Designing a minibinder against the sulfur carrier protein ThiS

The target is ThiS from Bacteroidota: MNITLNNEPLTVDGESITVEKLLELKRYTFRMRTVKINGRMVDRDRYGEEVIQEGDSVQVIYLMSGG

The starting binder is: GEDAKFQKLFIEFLEGKEGDDFLDEVAKKYPNLIKDKKKMKKAFLKAAKKMKKRPLSPIQLVKLVIKAFLKFNKEVPVDVIDNLYQKVAAKKNQ

In silico complex, binder last:
Amino acid sequence: MNITLNNEPLTVDGESITVEKLLELKRYTFRMRTVKINGRMVDRDRYGEEVIQEGDSVQVIYLMSGG
Amino acid sequence: GEDAKFQKLFIEFLEGKEGDDFLDEVAKKYPNLIKDKKKMKKAFLKAAKKMKKRPLSPIQLVKLVIKAFLKFNKEVPVDVIDNLYQKVAAKKNQ
Repeated sequence: MNITLNNEPLTVDGESITVEKLLELKRYTFRMRTVKINGRMVDRDRYGEEVIQEGDSVQVIYLMSGG
Repeated sequence: GEDAKFQKLFIEFLEGKEGDDFLDEVAKKYPNLIKDKKKMKKAFLKAAKKMKKRPLSPIQLVKLVIKAFLKFNKEVPVDVIDNLYQKVAAKKNQ
């Protein structure tokens, strides 16, 4: 499948991937990140359930949430 | 120690041509993220030079740079910060 990840095209094997699995593949350095799919925030406790599909726009970002 | 070496390299990276090139690359990928290159560079350097009783760890230093970014933007893409960290880390290994 083909998606956009942080404004770059990305081809991923299969028809879909969970947010959790995508984060494992990308191996981002710092764990305090947040994920948006098509502009909507994904709850952290749903990363293993939330599915990314063909044509999705995925953003992985840092936000300054209350600490 | 290792933290002091990383912090020094981070500051040297930001002060030099490599830091300017990095910000230009960020501006190409994310046109709205770099609003005033000189002002943002000054904010990043102020954050990286913050003196404490002990040198900042890489994680503490990155958090301060993220905070400085967030003074200008609602959010910052992780690749911007990870690329900065990796470029500085590569210099440590040279």

All structures and effects on binding described here are computed predictions, not measurements.

Round 1. Problem: Binder residue F72 has no steady target contact, while binder E75 forms a salt bridge with target K36 and rests against target I61. What follows from F to Y at position 72 and E to I at position 75? Solution: The variant is predicted to bind more weakly, so the starting binder remains the parent sequence. No reliable binding arrangement emerges. Isoleucine cannot pair with lysine's charge, a plausible but unisolated cause.

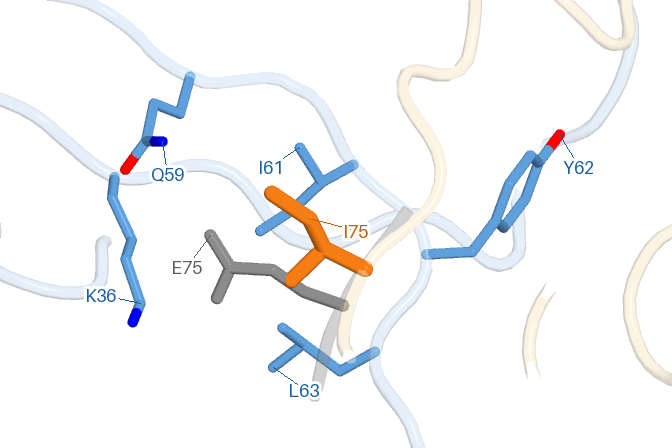
E to I at position 75 near target K36 and I61, with the old side chain gray, the new one orange and target residues blue. Throughout, dashed lines are the polar contacts of just the one model drawn; the text counts only contacts that most of the models share.

Round 2. Problem: Binder V62 touches target F30, and binder Y85 touches target T29 and F30. How do V to W at position 62 and Y to L at position 85 fare? Solution: Predicted binding is about unchanged, and the parent stays. W62 spreads across target F30, M32 and Y62, but L85 only grazes F30, and hydrogen bonds to target N6 and T29 disappear elsewhere. Gains and losses may cancel.

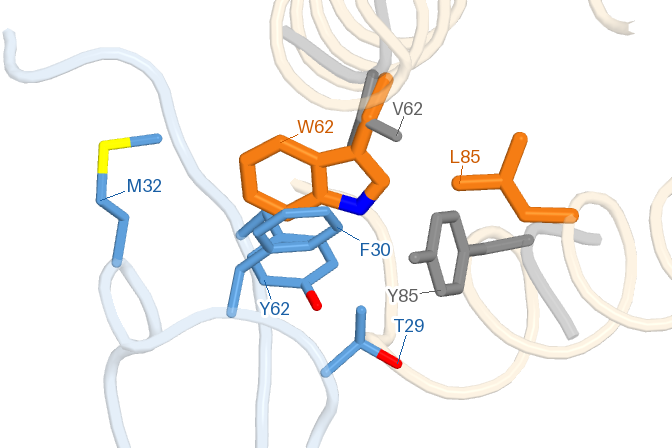
V to W at position 62 and Y to L at position 85, with target T29, F30, M32 and Y62.

Round 3. Problem: Binder L45 makes no lasting target contact, and binder L70 lies against target L63 and M64. What about L to K at position 45 with L to F at position 70? Solution: The calculation favors the pair, which becomes the parent sequence. K45 makes no contact either, but F70 adds target Y62, and binder K74 gains a backbone hydrogen bond with target M64. Some other contacts lapse, including binder Q86's hydrogen bond to target T29. The ring probably covers this hydrophobic patch better, though both mutations could contribute.

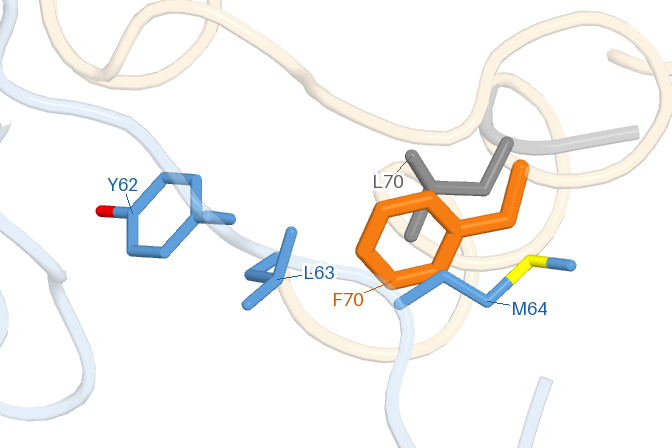
L to F at position 70, with target Y62, L63 and M64.

Round 4. Problem: Binder G1 has no steady contact with the target. Does G to S at position 1 matter? Solution: The prediction hardly moves, and the parent is kept. Serine also stays clear of the target, which likely explains this, although binder D82 now leans on target T29.

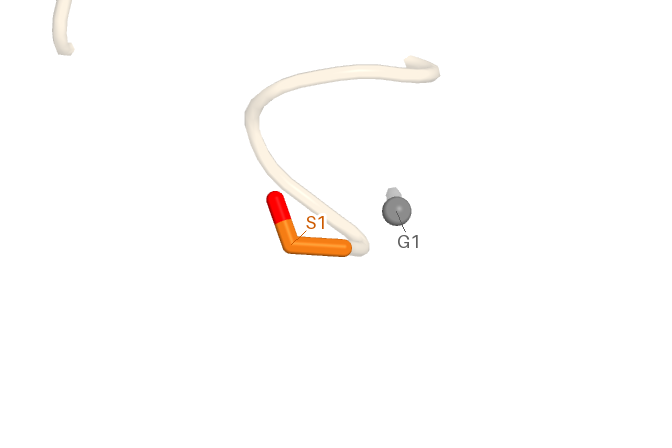
G to S at position 1, with no target residue near enough to draw.

Round 5. Problem: Binder G1 is away from the interface, and Q86 now only brushes target T29. What do G to S at position 1 and Q to N at position 86 do together? Solution: They are neither favored nor disfavored, leaving the parent in place. Neither new residue holds a target contact, so the marginal touch on T29 seems dispensable.

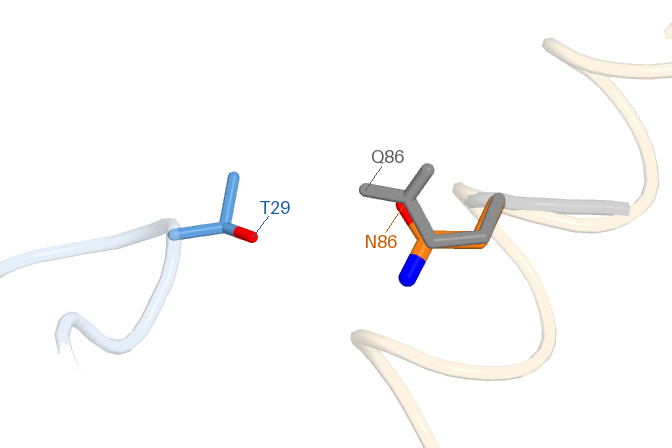
Q to N at position 86, with target T29.

Round 6. Problem: Binder F44 lacks a steady target contact, while binder I59 sits against target F30. How does the design respond to F to L at position 44 and I to L at position 59? Solution: It is predicted to bind more tightly, and both mutations carry forward. L44 remains off the interface, L59 still meets F30, and binder V76 regains side-chain contact with target Y62. Leucine may suit the helix or the neighboring ring better, but the two effects cannot be separated.

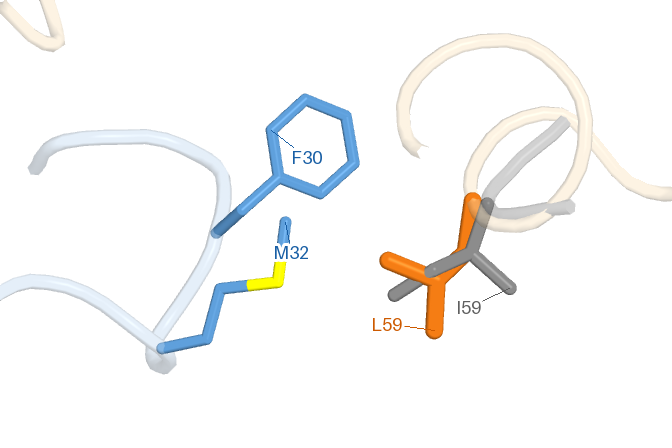
I to L at position 59, with target F30 and M32.

Round 7. Problem: Binder G1, K46 and Q60 hold no target contacts, and Q86 grazes target T29. What comes of G to S at position 1, K to A at position 46, Q to E at position 60 and Q to N at position 86? Solution: Tighter binding is predicted, making this the parent sequence. The contacts are essentially unchanged and do not explain it. The mutations at 1 and 86 were neutral on an earlier parent, which tentatively points to 46 or 60.

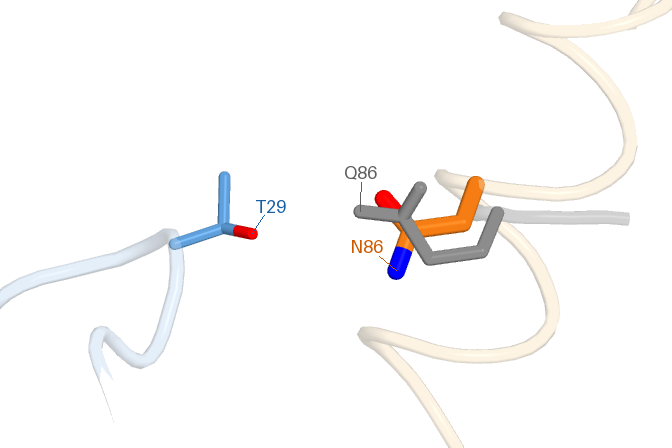
Q to N at position 86, beside target T29.

Round 8. Problem: Binder F70 covers target Y62, L63 and M64, and binder E75 pairs with target K36 and touches I61. What happens with F to N at position 70 and E to Y at position 75? Solution: The calculation strongly disfavors them, and the parent stands. The complex cannot be modelled with confidence. Placing a polar amide on a hydrophobic patch and removing a charge pair could each be costly.

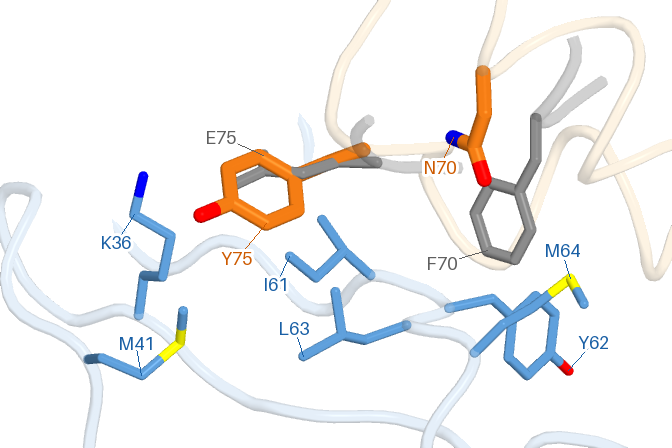
F to N at position 70 and E to Y at position 75, with target K36, I61, Y62, L63 and M64.

Round 9. Problem: Binder V88 makes no steady target contact. What is the effect of V to F at position 88? Solution: This variant is predicted to bind more weakly and is set aside. F88 does not engage the target either, yet binder V76 loses its packing against target Y62. The bulky ring may disturb the binder's own helices, an indirect effect the contacts cannot confirm.

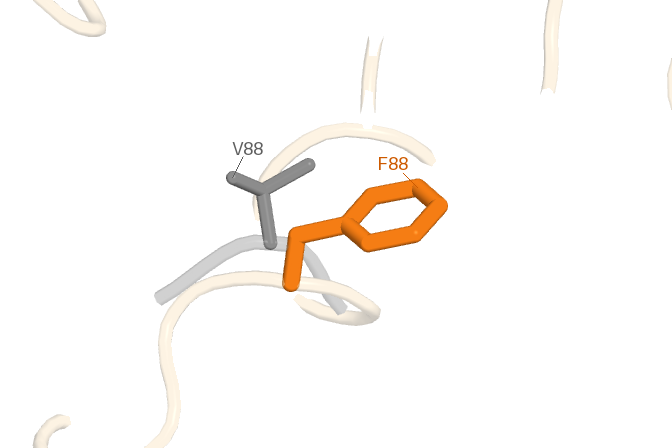
V to F at position 88, with no target residue within drawing distance.

Round 10. Problem: Binder L59 touches target F30, I66 touches target Y62, and Y85 touches target T29 and F30. Binder V78 nestles among target Y28, V60, I61 and Y62, with a backbone hydrogen bond to V60. What results from L to A at position 59, I to E at position 66, V to M at position 78 and Y to P at position 85? Solution: Predicted binding is much weaker, so the parent remains. No trustworthy pose is found. Lost hydrophobic surface, a charge beside an aromatic ring, crowding and a helix-breaking proline are all possible causes.

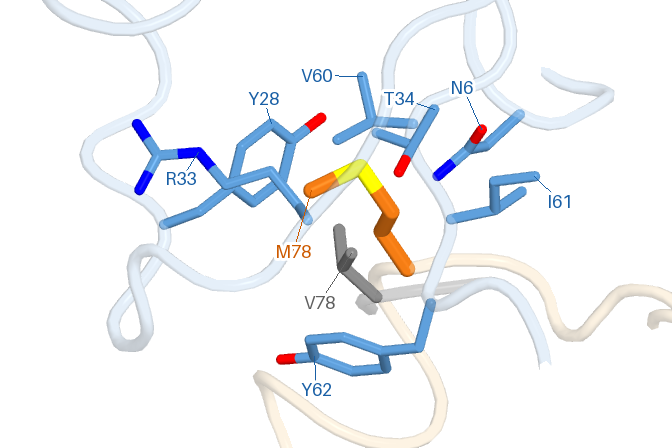
V to M at position 78, overlaid on the earlier design's pose, with target Y28, V60, I61 and Y62.

Round 11. Problem: Binder L59 rests on target F30, and binder I66 on target Y62. How do L to M at position 59 and I to V at position 66 compare with the parent? Solution: They are heavily disfavored and dropped. Both keep their partners, while binder V76 stops packing against target Y62 and binder D79 settles against target N6. A flexible methionine and a shorter valine may fit less snugly, but the contacts hardly account for so large a change.

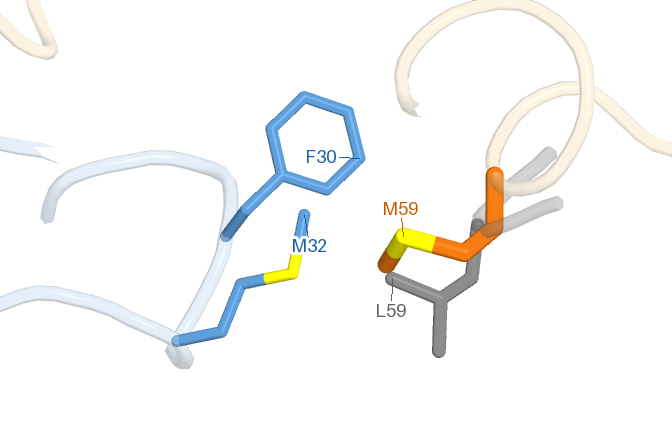
L to M at position 59, with target F30 and M32.

Round 12. Problem: Binder L59 contacts target F30, and binder D82 touches target T29, hydrogen bonding to its backbone and side chain. What about L to Y at position 59 with D to N at position 82? Solution: The variant is predicted to bind far more weakly, and the parent is retained. Y59 still meets F30, but N82 loses both bonds and only skims target Y28 and Y62. A neutral amide is probably a poorer acceptor here than a carboxylate, though the tyrosine may share responsibility.

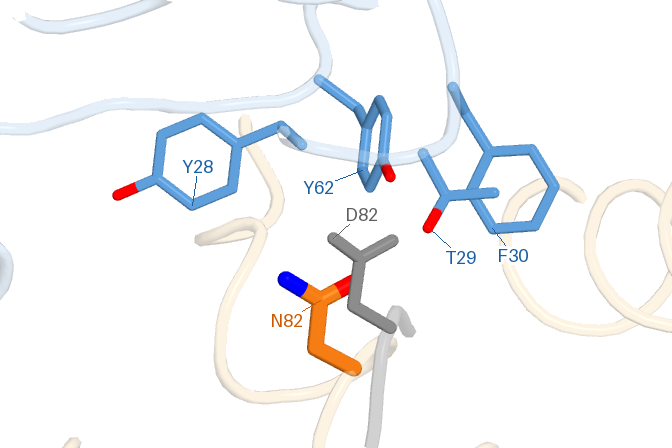
D to N at position 82, with target Y28, T29 and Y62.

Round 13. Problem: Binder V62 touches target F30, K74 touches and backbone-bonds to target M64, E75 pairs with target K36, and D82 bonds to target T29. What follows from V to F at position 62, K to R at position 74, E to Y at position 75 and D to E at position 82? Solution: The set is strongly disfavored and goes no further. F62 and R74 keep their partners, and E82 keeps the T29 bonds while reaching target Y28. Y75 lies on target I61 and L63 without the salt bridge, and packing on target N7, M32 and T29 is lost elsewhere. The missing charge pair is one suspect.

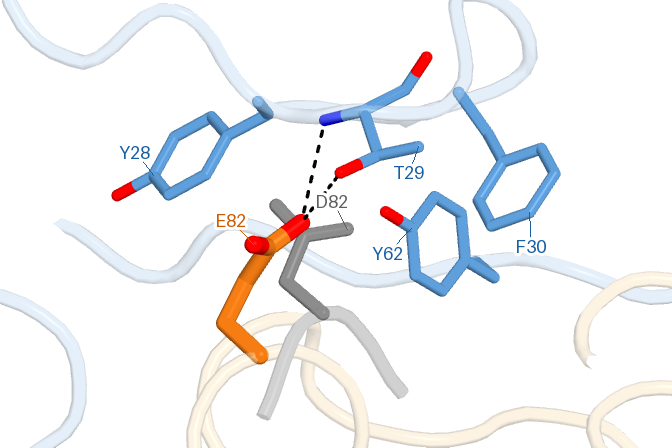
D to E at position 82, with target Y28, T29 and F30.

Round 14. Problem: Binder D82 touches target T29 and hydrogen bonds to its backbone and side chain. What does D to E at position 82 do alone? Solution: It is predicted to bind more tightly and gives the new parent sequence. E82 preserves both bonds and adds packing against target Y28. The extra methylene apparently supplies reach without sacrificing the carboxylate, so the previous round's loss likely involves its other mutations.

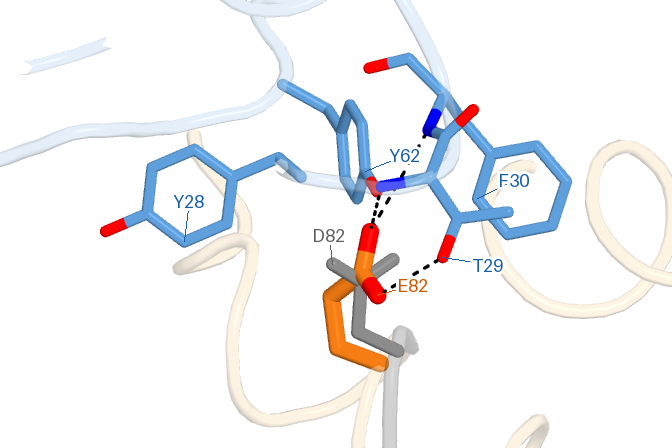
D to E at position 82, beside target Y28, T29 and Y62.

Round 15. Problem: Binder L59, K63 and I81 touch target F30, M32 and Y62 respectively, and binder E82 holds target Y28 and T29. What comes of L to R at position 59, K to E at position 63, I to T at position 81 and E to R at position 82? Solution: Much weaker binding is predicted, and the parent stays. R59 leaves the target, E63 only grazes F30, and binder V62 and Y85 lose that ring too. T81 hydrogen bonds to target Y62, while R82 trades T29 for the backbone of target K26. These polar gains seemingly cannot repay the loss of the F30 cluster and T29 bonds.

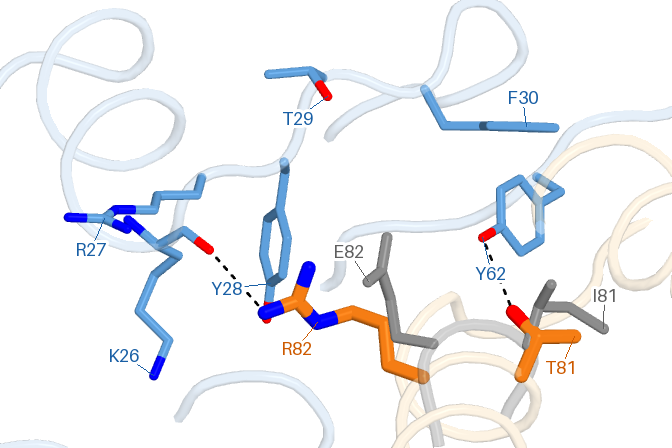
I to T at position 81 and E to R at position 82, with target K26, Y28, T29 and Y62.

Round 16. Problem: Binder V76 and V78 form backbone hydrogen bonds with target Y62 and V60 respectively, and both pack against that strand. How do V to L at position 76 and V to Y at position 78 fare? Solution: The calculation disfavors them by a wide margin, so neither is kept. No dependable pose results. Larger side chains may push the paired backbones apart, especially at the closely surrounded position 78.

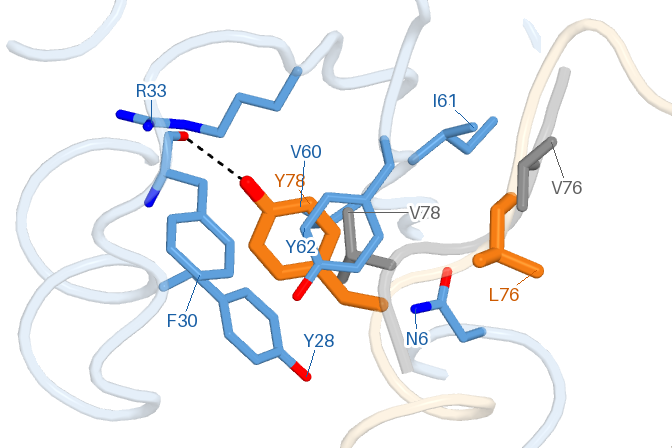
V to L at position 76 and V to Y at position 78, with target Y28, V60, I61 and Y62.

Round 17. Problem: Binder F70 spans target Y62, L63 and M64, and binder Y85 lies on target T29 and F30. What happens with F to V at position 70 and Y to W at position 85? Solution: The design is predicted to bind much more weakly and is discarded. W85 keeps both partners, but V70 reaches only M64, and binder D79 loses its hydrogen bond to target N6. Valine is probably too small for this patch, although tryptophan's bulk may also matter.

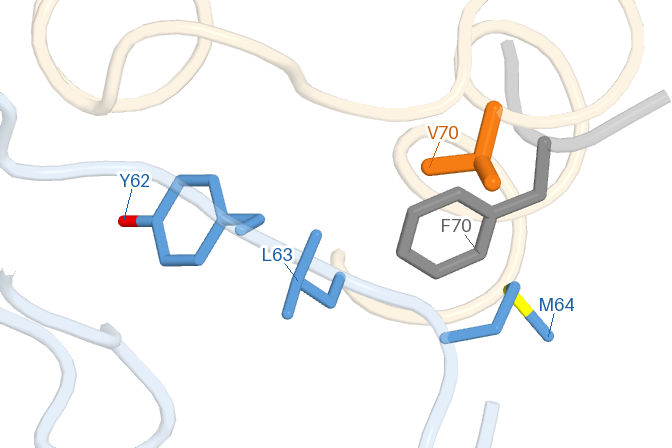
F to V at position 70, with target Y62, L63 and M64.

Round 18. Problem: Binder Y30 hydrogen bonds to the backbone of target N6, and binder E82 touches target Y28 and bonds to T29. What is the effect of Y to F at position 30 and E to N at position 82? Solution: Predicted binding weakens sharply, leaving the parent unchanged. Without the hydroxyl, binder F30 merely brushes N6, and N82 retains only Y28. Two polar anchors vanish together, and either could explain the result.

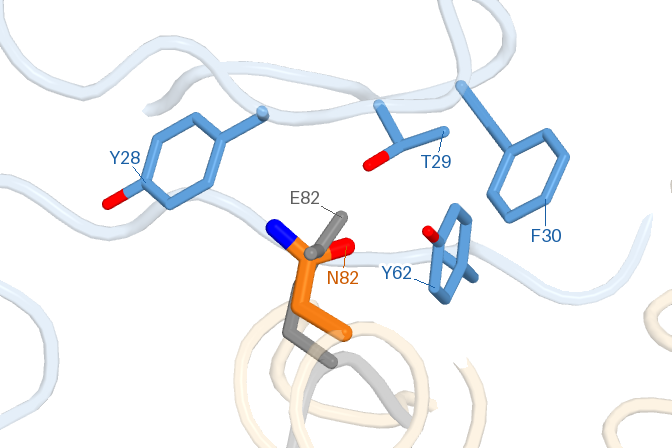
E to N at position 82, with target Y28 and T29.

Round 19. Problem: Binder L59 touches target F30, F70 covers target Y62 through M64, V76 pairs with target Y62, and Y85 meets target T29 and F30. What about L to M at position 59, F to L at position 70, V to Q at position 76 and Y to L at position 85? Solution: The combination is strongly disfavored, and the parent holds. Its placement on the target is too uncertain to read. Removing two rings and making a strand residue polar plausibly erodes the hydrophobic core of the interface.

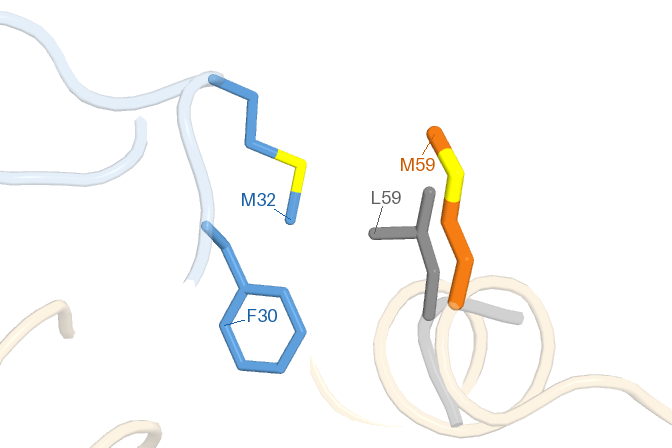
L to M at position 59, overlaid on the earlier design's pose, with target F30 and M32.

The best design comes from round 14 and also carries the mutations of rounds 3, 6 and 7. It is predicted to bind far more tightly than the starting binder, with a confidently modelled interface.

Its sequence is: SEDAKFQKLFIEFLEGKEGDDFLDEVAKKYPNLIKDKKKMKKALKAAAKKMKKRPLSPLELVKLVIKAFFKFNKEVPVDVIENLYNKVAAKKNQ

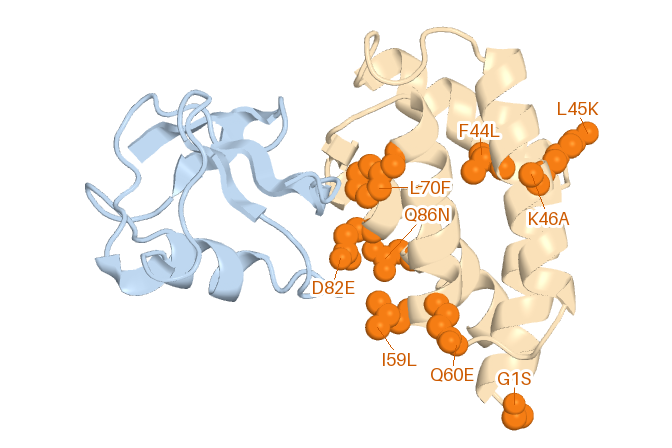
The final complex, with the target pale blue, the binder pale orange and side chains that differ from the start as orange spheres.

For this target, the predictions favor a binder that pairs its backbone with the stretch from target V60 to M64, using positions 74, 76 and 78, with compact valines at the latter two. Hydrophobic side chains surround this pairing: phenylalanine at 70 over target Y62, L63 and M64, and isoleucines at 66 and 81 against target Y62. Target F30 gathers binder L59, V62 and Y85, while binder K63 lies on target M32.

The favored polar anchors are binder E82 on target T29, binder E75 on target K36, binder K29 on target E8, and binder Y30 and D79 on target N6. Glutamate at 82 has the clearest support, since it is tested alone. Most other preferences rest on combined mutations, and positions 29 and 79 are never varied.

The calculations argue against losing the acid at 75 or 82, shrinking 70, enlarging 76 or 78, and putting charges at 59 or 66. They also disfavor phenylalanine at 88, even though that position makes no steady contact with the target.